# Mutations in a minibinder against LptE

The target was the LPS assembly lipoprotein LptE from Aliidiomarina.

Target sequence: MPENLTEVSVQASKRSEVATGLRRALAQRQIAVVPYSDGTPVIEVGQEKLDRRILSLTPSGQVAEYEFIYTLPIRFVHASGQAQEQTIELSRDYQDDPNFALAKTREFELVIREMRSDAVQRALILMNQYLRD

Starting binder: SIRLVVKPTQILFEYEAGGDDFYFFISFDDNKEVNVLVRNLDTGAEFEAEIPADADDDEEVTVEIDIDGDDVDVTVN

Predicted starting complex, target first:
Amino acid sequence: MPENLTEVSVQASKRSEVATGLRRALAQRQIAVVPYSDGTPVIEVGQEKLDRRILSLTPSGQVAEYEFIYTLPIRFVHASGQAQEQTIELSRDYQDDPNFALAKTREFELVIREMRSDAVQRALILMNQYLRD
Amino acid sequence: SIRLVVKPTQILFEYEAGGDDFYFFISFDDNKEVNVLVRNLDTGAEFEAEIPADADDDEEVTVEIDIDGDDVDVTVN
């Protein structure tokens, strides 16, 4: 009988915000986050990374749009010990808005927070794919 | 001091432990300026700076951050 996924160990750096979000999302789905013990499935959360590239320019040659590319390495270890390595990659277009009230740094923090939330949802889909059965 | 290497195409966000825990956020504005945020996670204090740094997309820029109590000094090379 395949195991129902009722508990999981989440391994990450101490201050990982994406891992904190993942633990919260697991709890909301009534999956207990537990310390590792023999037979416990594992989600190993790597270091998130954000890159930016130019999508378009204004007629005057100034940047009008950026693409943000978020990456998160993540590894799923089944209770059997079988492991799958994945990289979650998400992209989002950002249009430079002169009416945006936040400082540029705060603007980018909002983008990261939104993409991190999306990455958590993608991680749950992959968890169901690799850790259930 | 803390040394961070970044390219204009990157947005760097890191946590460093020392006496207090710190969060660093580093990005570029149109390859002309480095935007630096330093947040003390234990006190909530923040430091922000925009520092000129004219760099090509593939050029590595070193951001050096010295923290001494409430004083934060940022140098870009």

All structures and binding effects described here were computed, and none was measured.

## L37G/E46L/E48Q

L37G/E46L/E48Q was predicted to bind more weakly than the starting design. Binder L37 had rested against T105 and R106 in a target helix, while E46 and E48 on the next binder strand formed salt bridges with R106. The mutant could not be placed reliably, perhaps because it had lost both the nonpolar contact and the charge pairing.

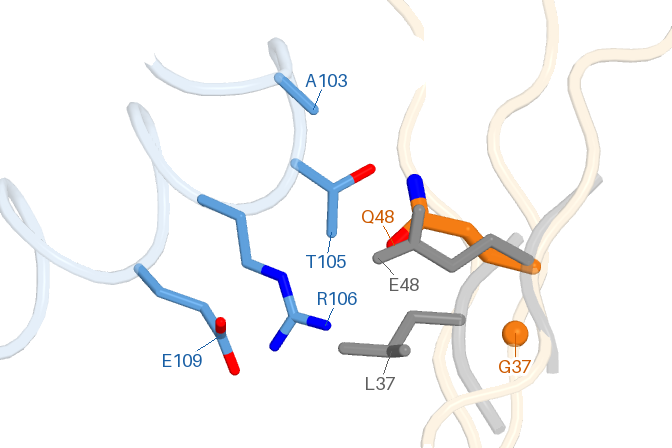
L37G and E48Q overlaid on the earlier pose near target T105 and R106, with old side chains gray, new ones orange and target residues blue. Dashes in these pictures mark polar contacts in a single prediction; the text counts only contacts that most of the models share.

## Q10A/L37V/E46D

Q10A/L37V/E46D also lowered predicted affinity. Its binding mode was uncertain. Binder loop residue Q10 had only grazed target L50 and D51. Valine and aspartate preserved the chemistry of positions 37 and 46, but may have been too short to reach the helix.

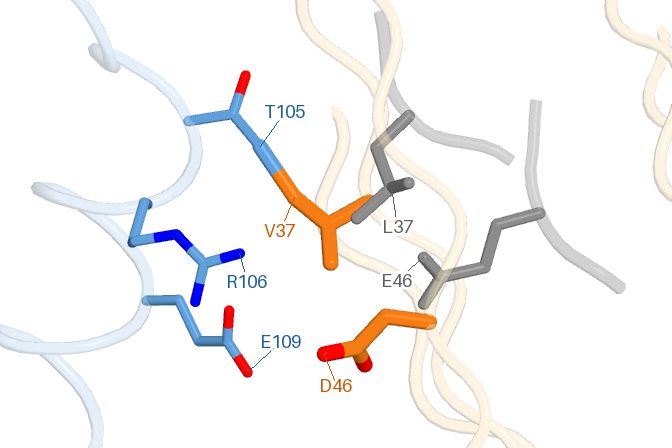
L37V and E46D beside target T105, R106 and E109.

## F25L/S27Y

F25L/S27Y was predicted to bind much more tightly and became the best design so far. On the binder's third strand, F25 had touched target T105, F108, E109 and I112, whereas leucine kept only T105. Tyrosine at 27 retained serine's contact with target F108 and also reached K104. The pair may have moved aromatic bulk to a better site along the helix.

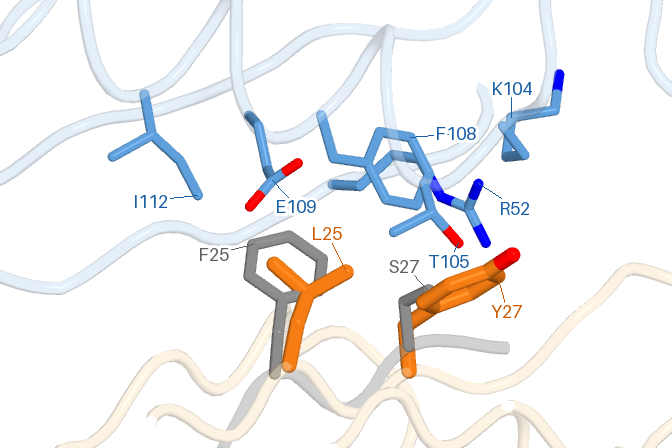
F25L and S27Y with target K104, T105, F108, E109 and I112.

## T9D/F13S

Predicted affinity fell sharply with T9D/F13S. Binder T9 had made a backbone hydrogen bond with target R52, and F13, on the second strand, had lain against target E48, L50 and I112. No reliable complex emerged. Serine probably left that largely nonpolar patch uncovered, although the aspartate may have contributed.

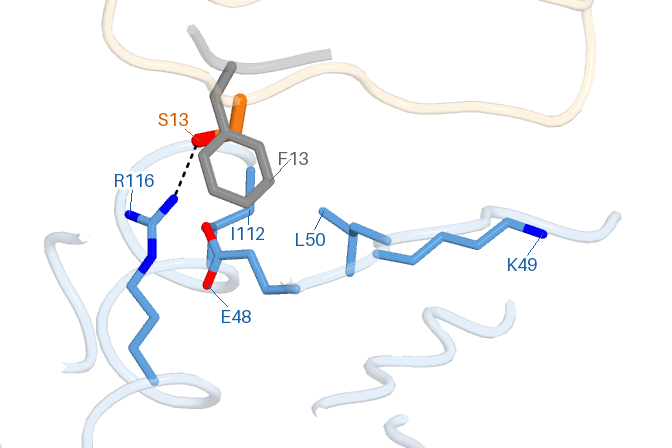
F13S near target E48, L50 and I112.

## F13I/D21F/L25I

F13I/D21F/L25I was predicted to weaken binding greatly. Binder I13 kept target L50 and I112 but lost E48. F21 met target R15, where aspartate had made no stable contact, and I25 added target E109 to T105. These additions may not have compensated for losing the broad ring at 13.

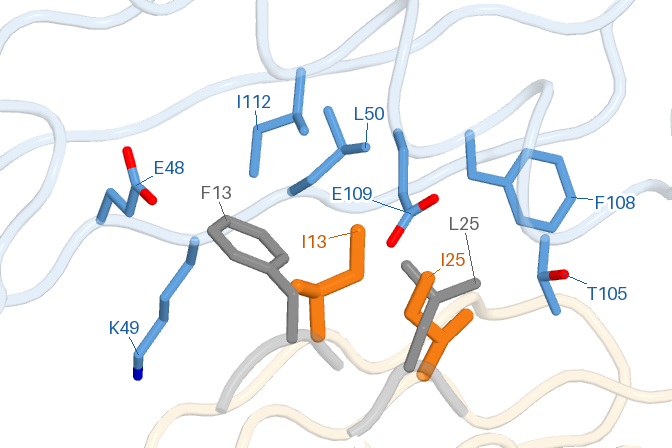
F13I and L25I among target E48, L50, T105, E109 and I112.

## E46R/E48Q

E46R/E48Q had far lower predicted affinity. Both binder glutamates had paired with target R106, and the mutant put a positive and a neutral side chain in their place. Lost attraction and added repulsion are plausible causes, although the complex could not be modelled with confidence.

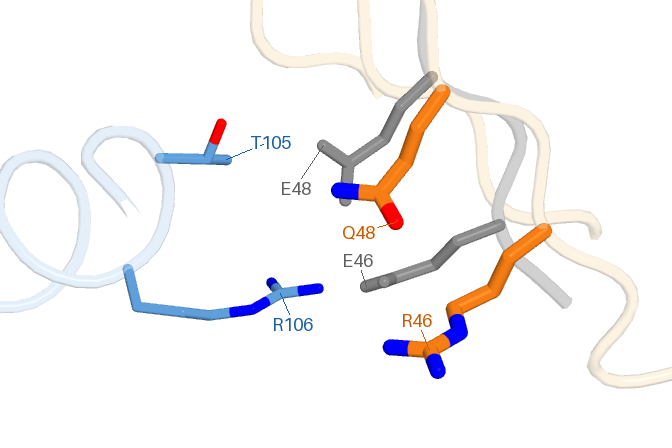
E46R and E48Q superimposed on the earlier pose beside target T105 and R106.

## E14M/Y15E/D29L

E14M/Y15E/D29L was predicted to strengthen binding and was carried forward. Neither binder M14 nor L29 held a persistent target contact. Binder E15 lay against target R15 and E17, as tyrosine had, but exchanged a hydrogen bond to E17 for an approach of like charges. Binder N35 and E48 gained hydrogen bonds to target T105, while that E48 lost its bridge to R106. These mixed changes did not clearly explain the gain.

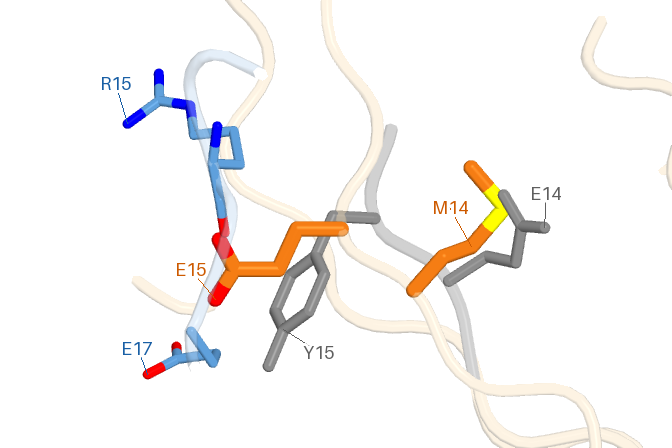
Y15E and E14M with target R15 and E17.

## T9L/D73T

T9L/D73T left predicted affinity essentially unchanged and was not kept. In the binder loop, L9 preserved the backbone hydrogen bond to target R52 and added side-chain contact with R52 and I54. Position 73 made no lasting contact in either form. Binder P8 and E48 gained links to target R52 and R106, respectively, possibly offset by the loss of the recently gained hydrogen bonds to T105.

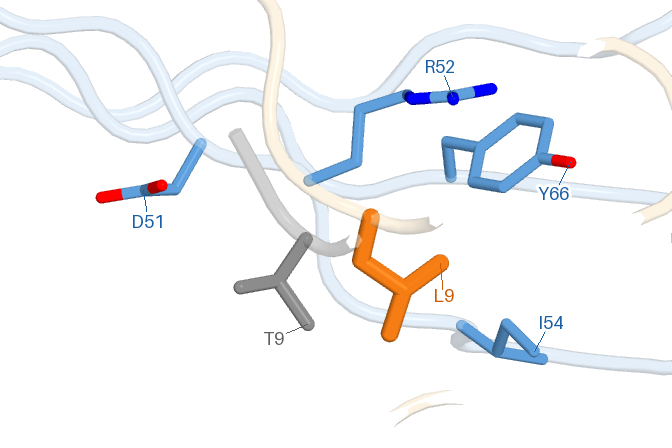
T9L near target R52, I54 and Y66.

## T9L/A17P

With T9L/A17P, predicted affinity was higher, and this mutant became the best design so far. Binder L9 again lay along target R52, while position 17 had no stable target contact before or after. Binder P8 and F13 gained backbone hydrogen bonds to target R52 and Q47, and E15 was no longer close to target E17's charge. Since T9L had brought no gain alongside D73T, proline may have helped indirectly by restricting the backbone, but it was never tested alone.

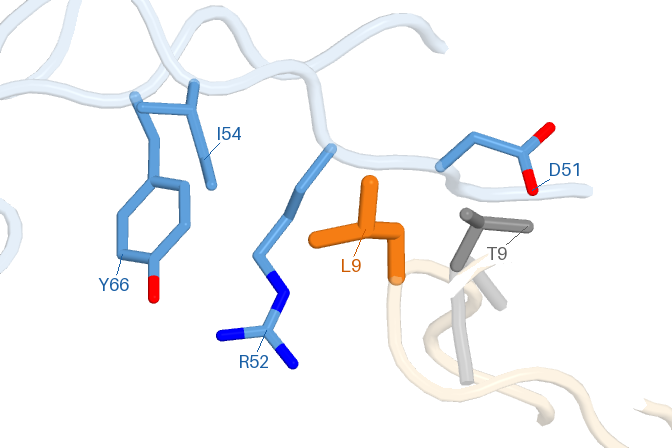
T9L beside target D51, R52 and I54.

## F13A/F28L

F13A/F28L was predicted to bind far more weakly. Binder F13 had covered target E48, K49, L50 and I112, which alanine is too small to span. Binder F28 had bonded to target R52 through its backbone, as leucine could in principle. The ring at 13 therefore seemed the likelier loss, though the mutant had no dependable placement.

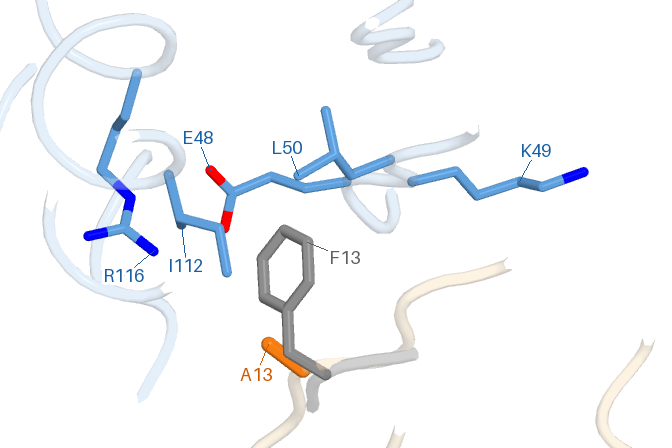
F13A laid onto the earlier pose near target E48, K49, L50 and I112.

## E15L/L37G

A large drop in predicted affinity followed E15L/L37G. Binder L15 still touched target R15, but G37 gave up the contact with target T105. Binder D21 also lost its salt bridge to target K14 and its packing against R15. Glycine may have both left a gap and destabilized its strand.

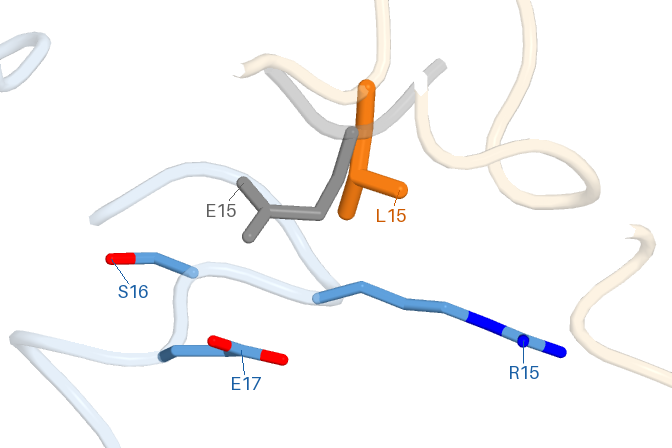
E15L with target R15, S16 and E17.

## D21N/E48N

D21N/E48N was predicted to weaken binding. Binder D21 had formed salt bridges with K14 and R15 in a target loop, whereas asparagine only brushed R15. Binder N48 lost the bridge to target R106. Neutral amides appeared to be poor substitutes for acids facing these basic residues.

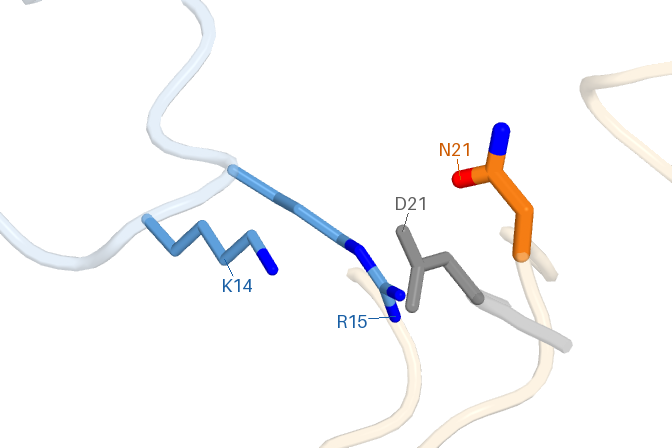
D21N beside target K14 and R15.

## L25F/Y27F

L25F/Y27F had lower predicted affinity. Binder Y27 had lain against target K104, T105 and F108 and hydrogen-bonded to the side chain and backbone of T105. In the mutant the binder shifted, and neither phenylalanine kept a stable contact. The missing hydroxyl, the added bulk at 25, or both may have dislodged it.

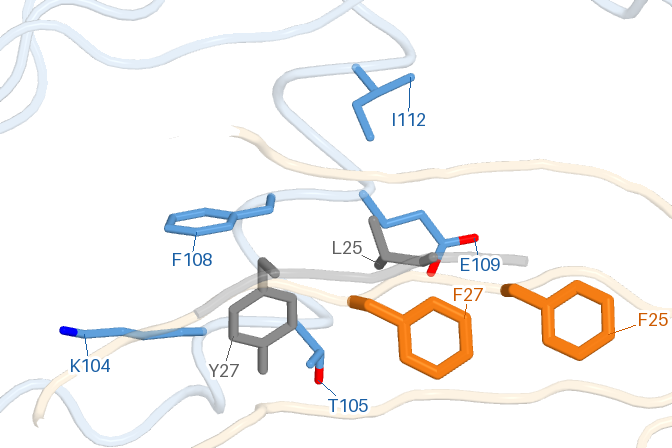
L25F and Y27F near target K104, T105, F108 and I112.

## D21K/L41S/E48K

D21K/L41S/E48K was predicted to bind much more weakly. Lysines replaced the binder acids that had paired with target K14, R15 and R106, and serine replaced a loop leucine resting on R15. Repulsion at both basic patches could explain why no convincing complex was found.

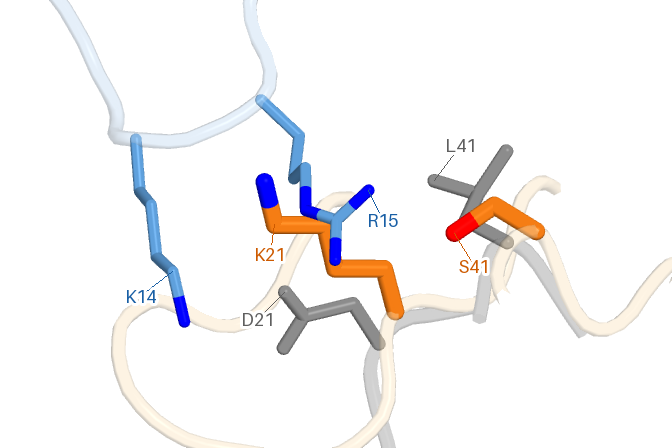
D21K and L41S overlaid on the earlier pose by target K14 and R15.

## Q10A/L41W

Predicted affinity was much lower for Q10A/L41W. Binder position 10 remained at the margin of the interface, and W41 touched target E17 as well as R15. However, binder D21 lost its bridge to target K14, and F13 lost its hydrogen bond to target Q47. The bulky indole may have disturbed the fit around the target loop.

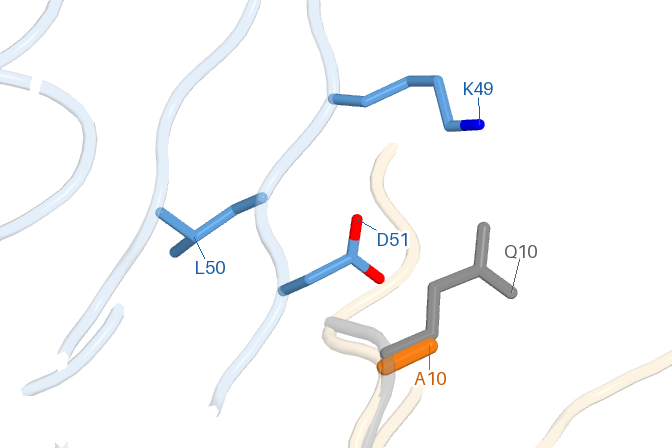
Q10A near target K49, L50 and D51.

## E15D/L37R

E15D/L37R was predicted to weaken binding substantially. The shorter D15 of the binder no longer lay against target R15 and sat near the negative charge of E17. Binder R37 still touched target T105 but brought a positive charge to the region of R106. Either could have been costly, and salt bridges from binder D21 to target K14 and from D42 to R15 also disappeared.

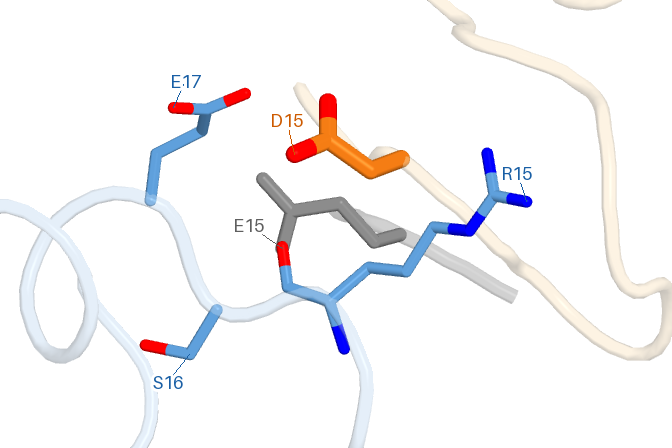
E15D with target R15, S16 and E17.

## The final design

The best design overall carried T9L/E14M/Y15E/A17P/F25L/S27Y/D29L. It was predicted to bind much more tightly than the starting design, with a confidently modelled interface.

Final binder: SIRLVVKPLQILFMEEPGGDDFYFLIYFLDNKEVNVLVRNLDTGAEFEAEIPADADDDEEVTVEIDIDGDDVDVTVN

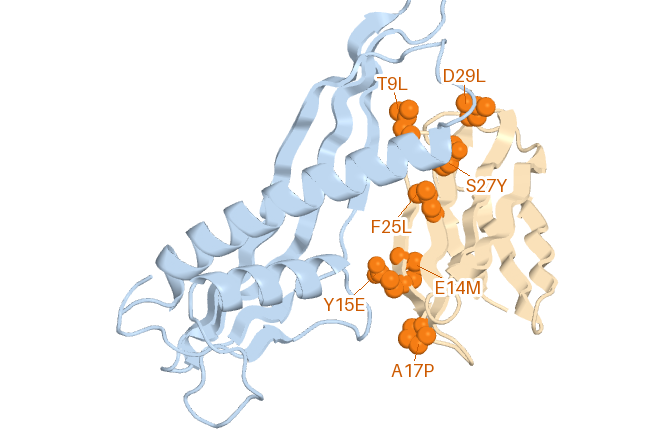
The final complex, with the target pale blue, the binder pale orange and the side chains changed from the start as orange spheres.

## What the target wants from a binder

Because mutations were always combined, preferences at single positions remain inferences. The predictions favored backbone pairing of binder positions 9 and 11 with the target strand at R52 and L50. Beside it, they favored nonpolar cover: I11 against target L50, F68 and F108, and phenylalanine at 13 across L50 and I112. Along the target helix, they favored tyrosine at binder position 27, combining packing with hydrogen bonds to T105, and leucines at 25 and 37.

Around this core, the predictions favored acids facing the target's basic residues: binder D21 and D42 at the K14–R15 loop, and E46 and E48 at R106. Glutamate at binder position 15 and leucine at 41 accompanied the best fit against target R15. Changes to avoid, on the same computed evidence, were shrinking binder position 13, replacing L37, enlarging L41, combining phenylalanines at 25 and 27, and neutralizing or reversing the acids at 21, 46 and 48.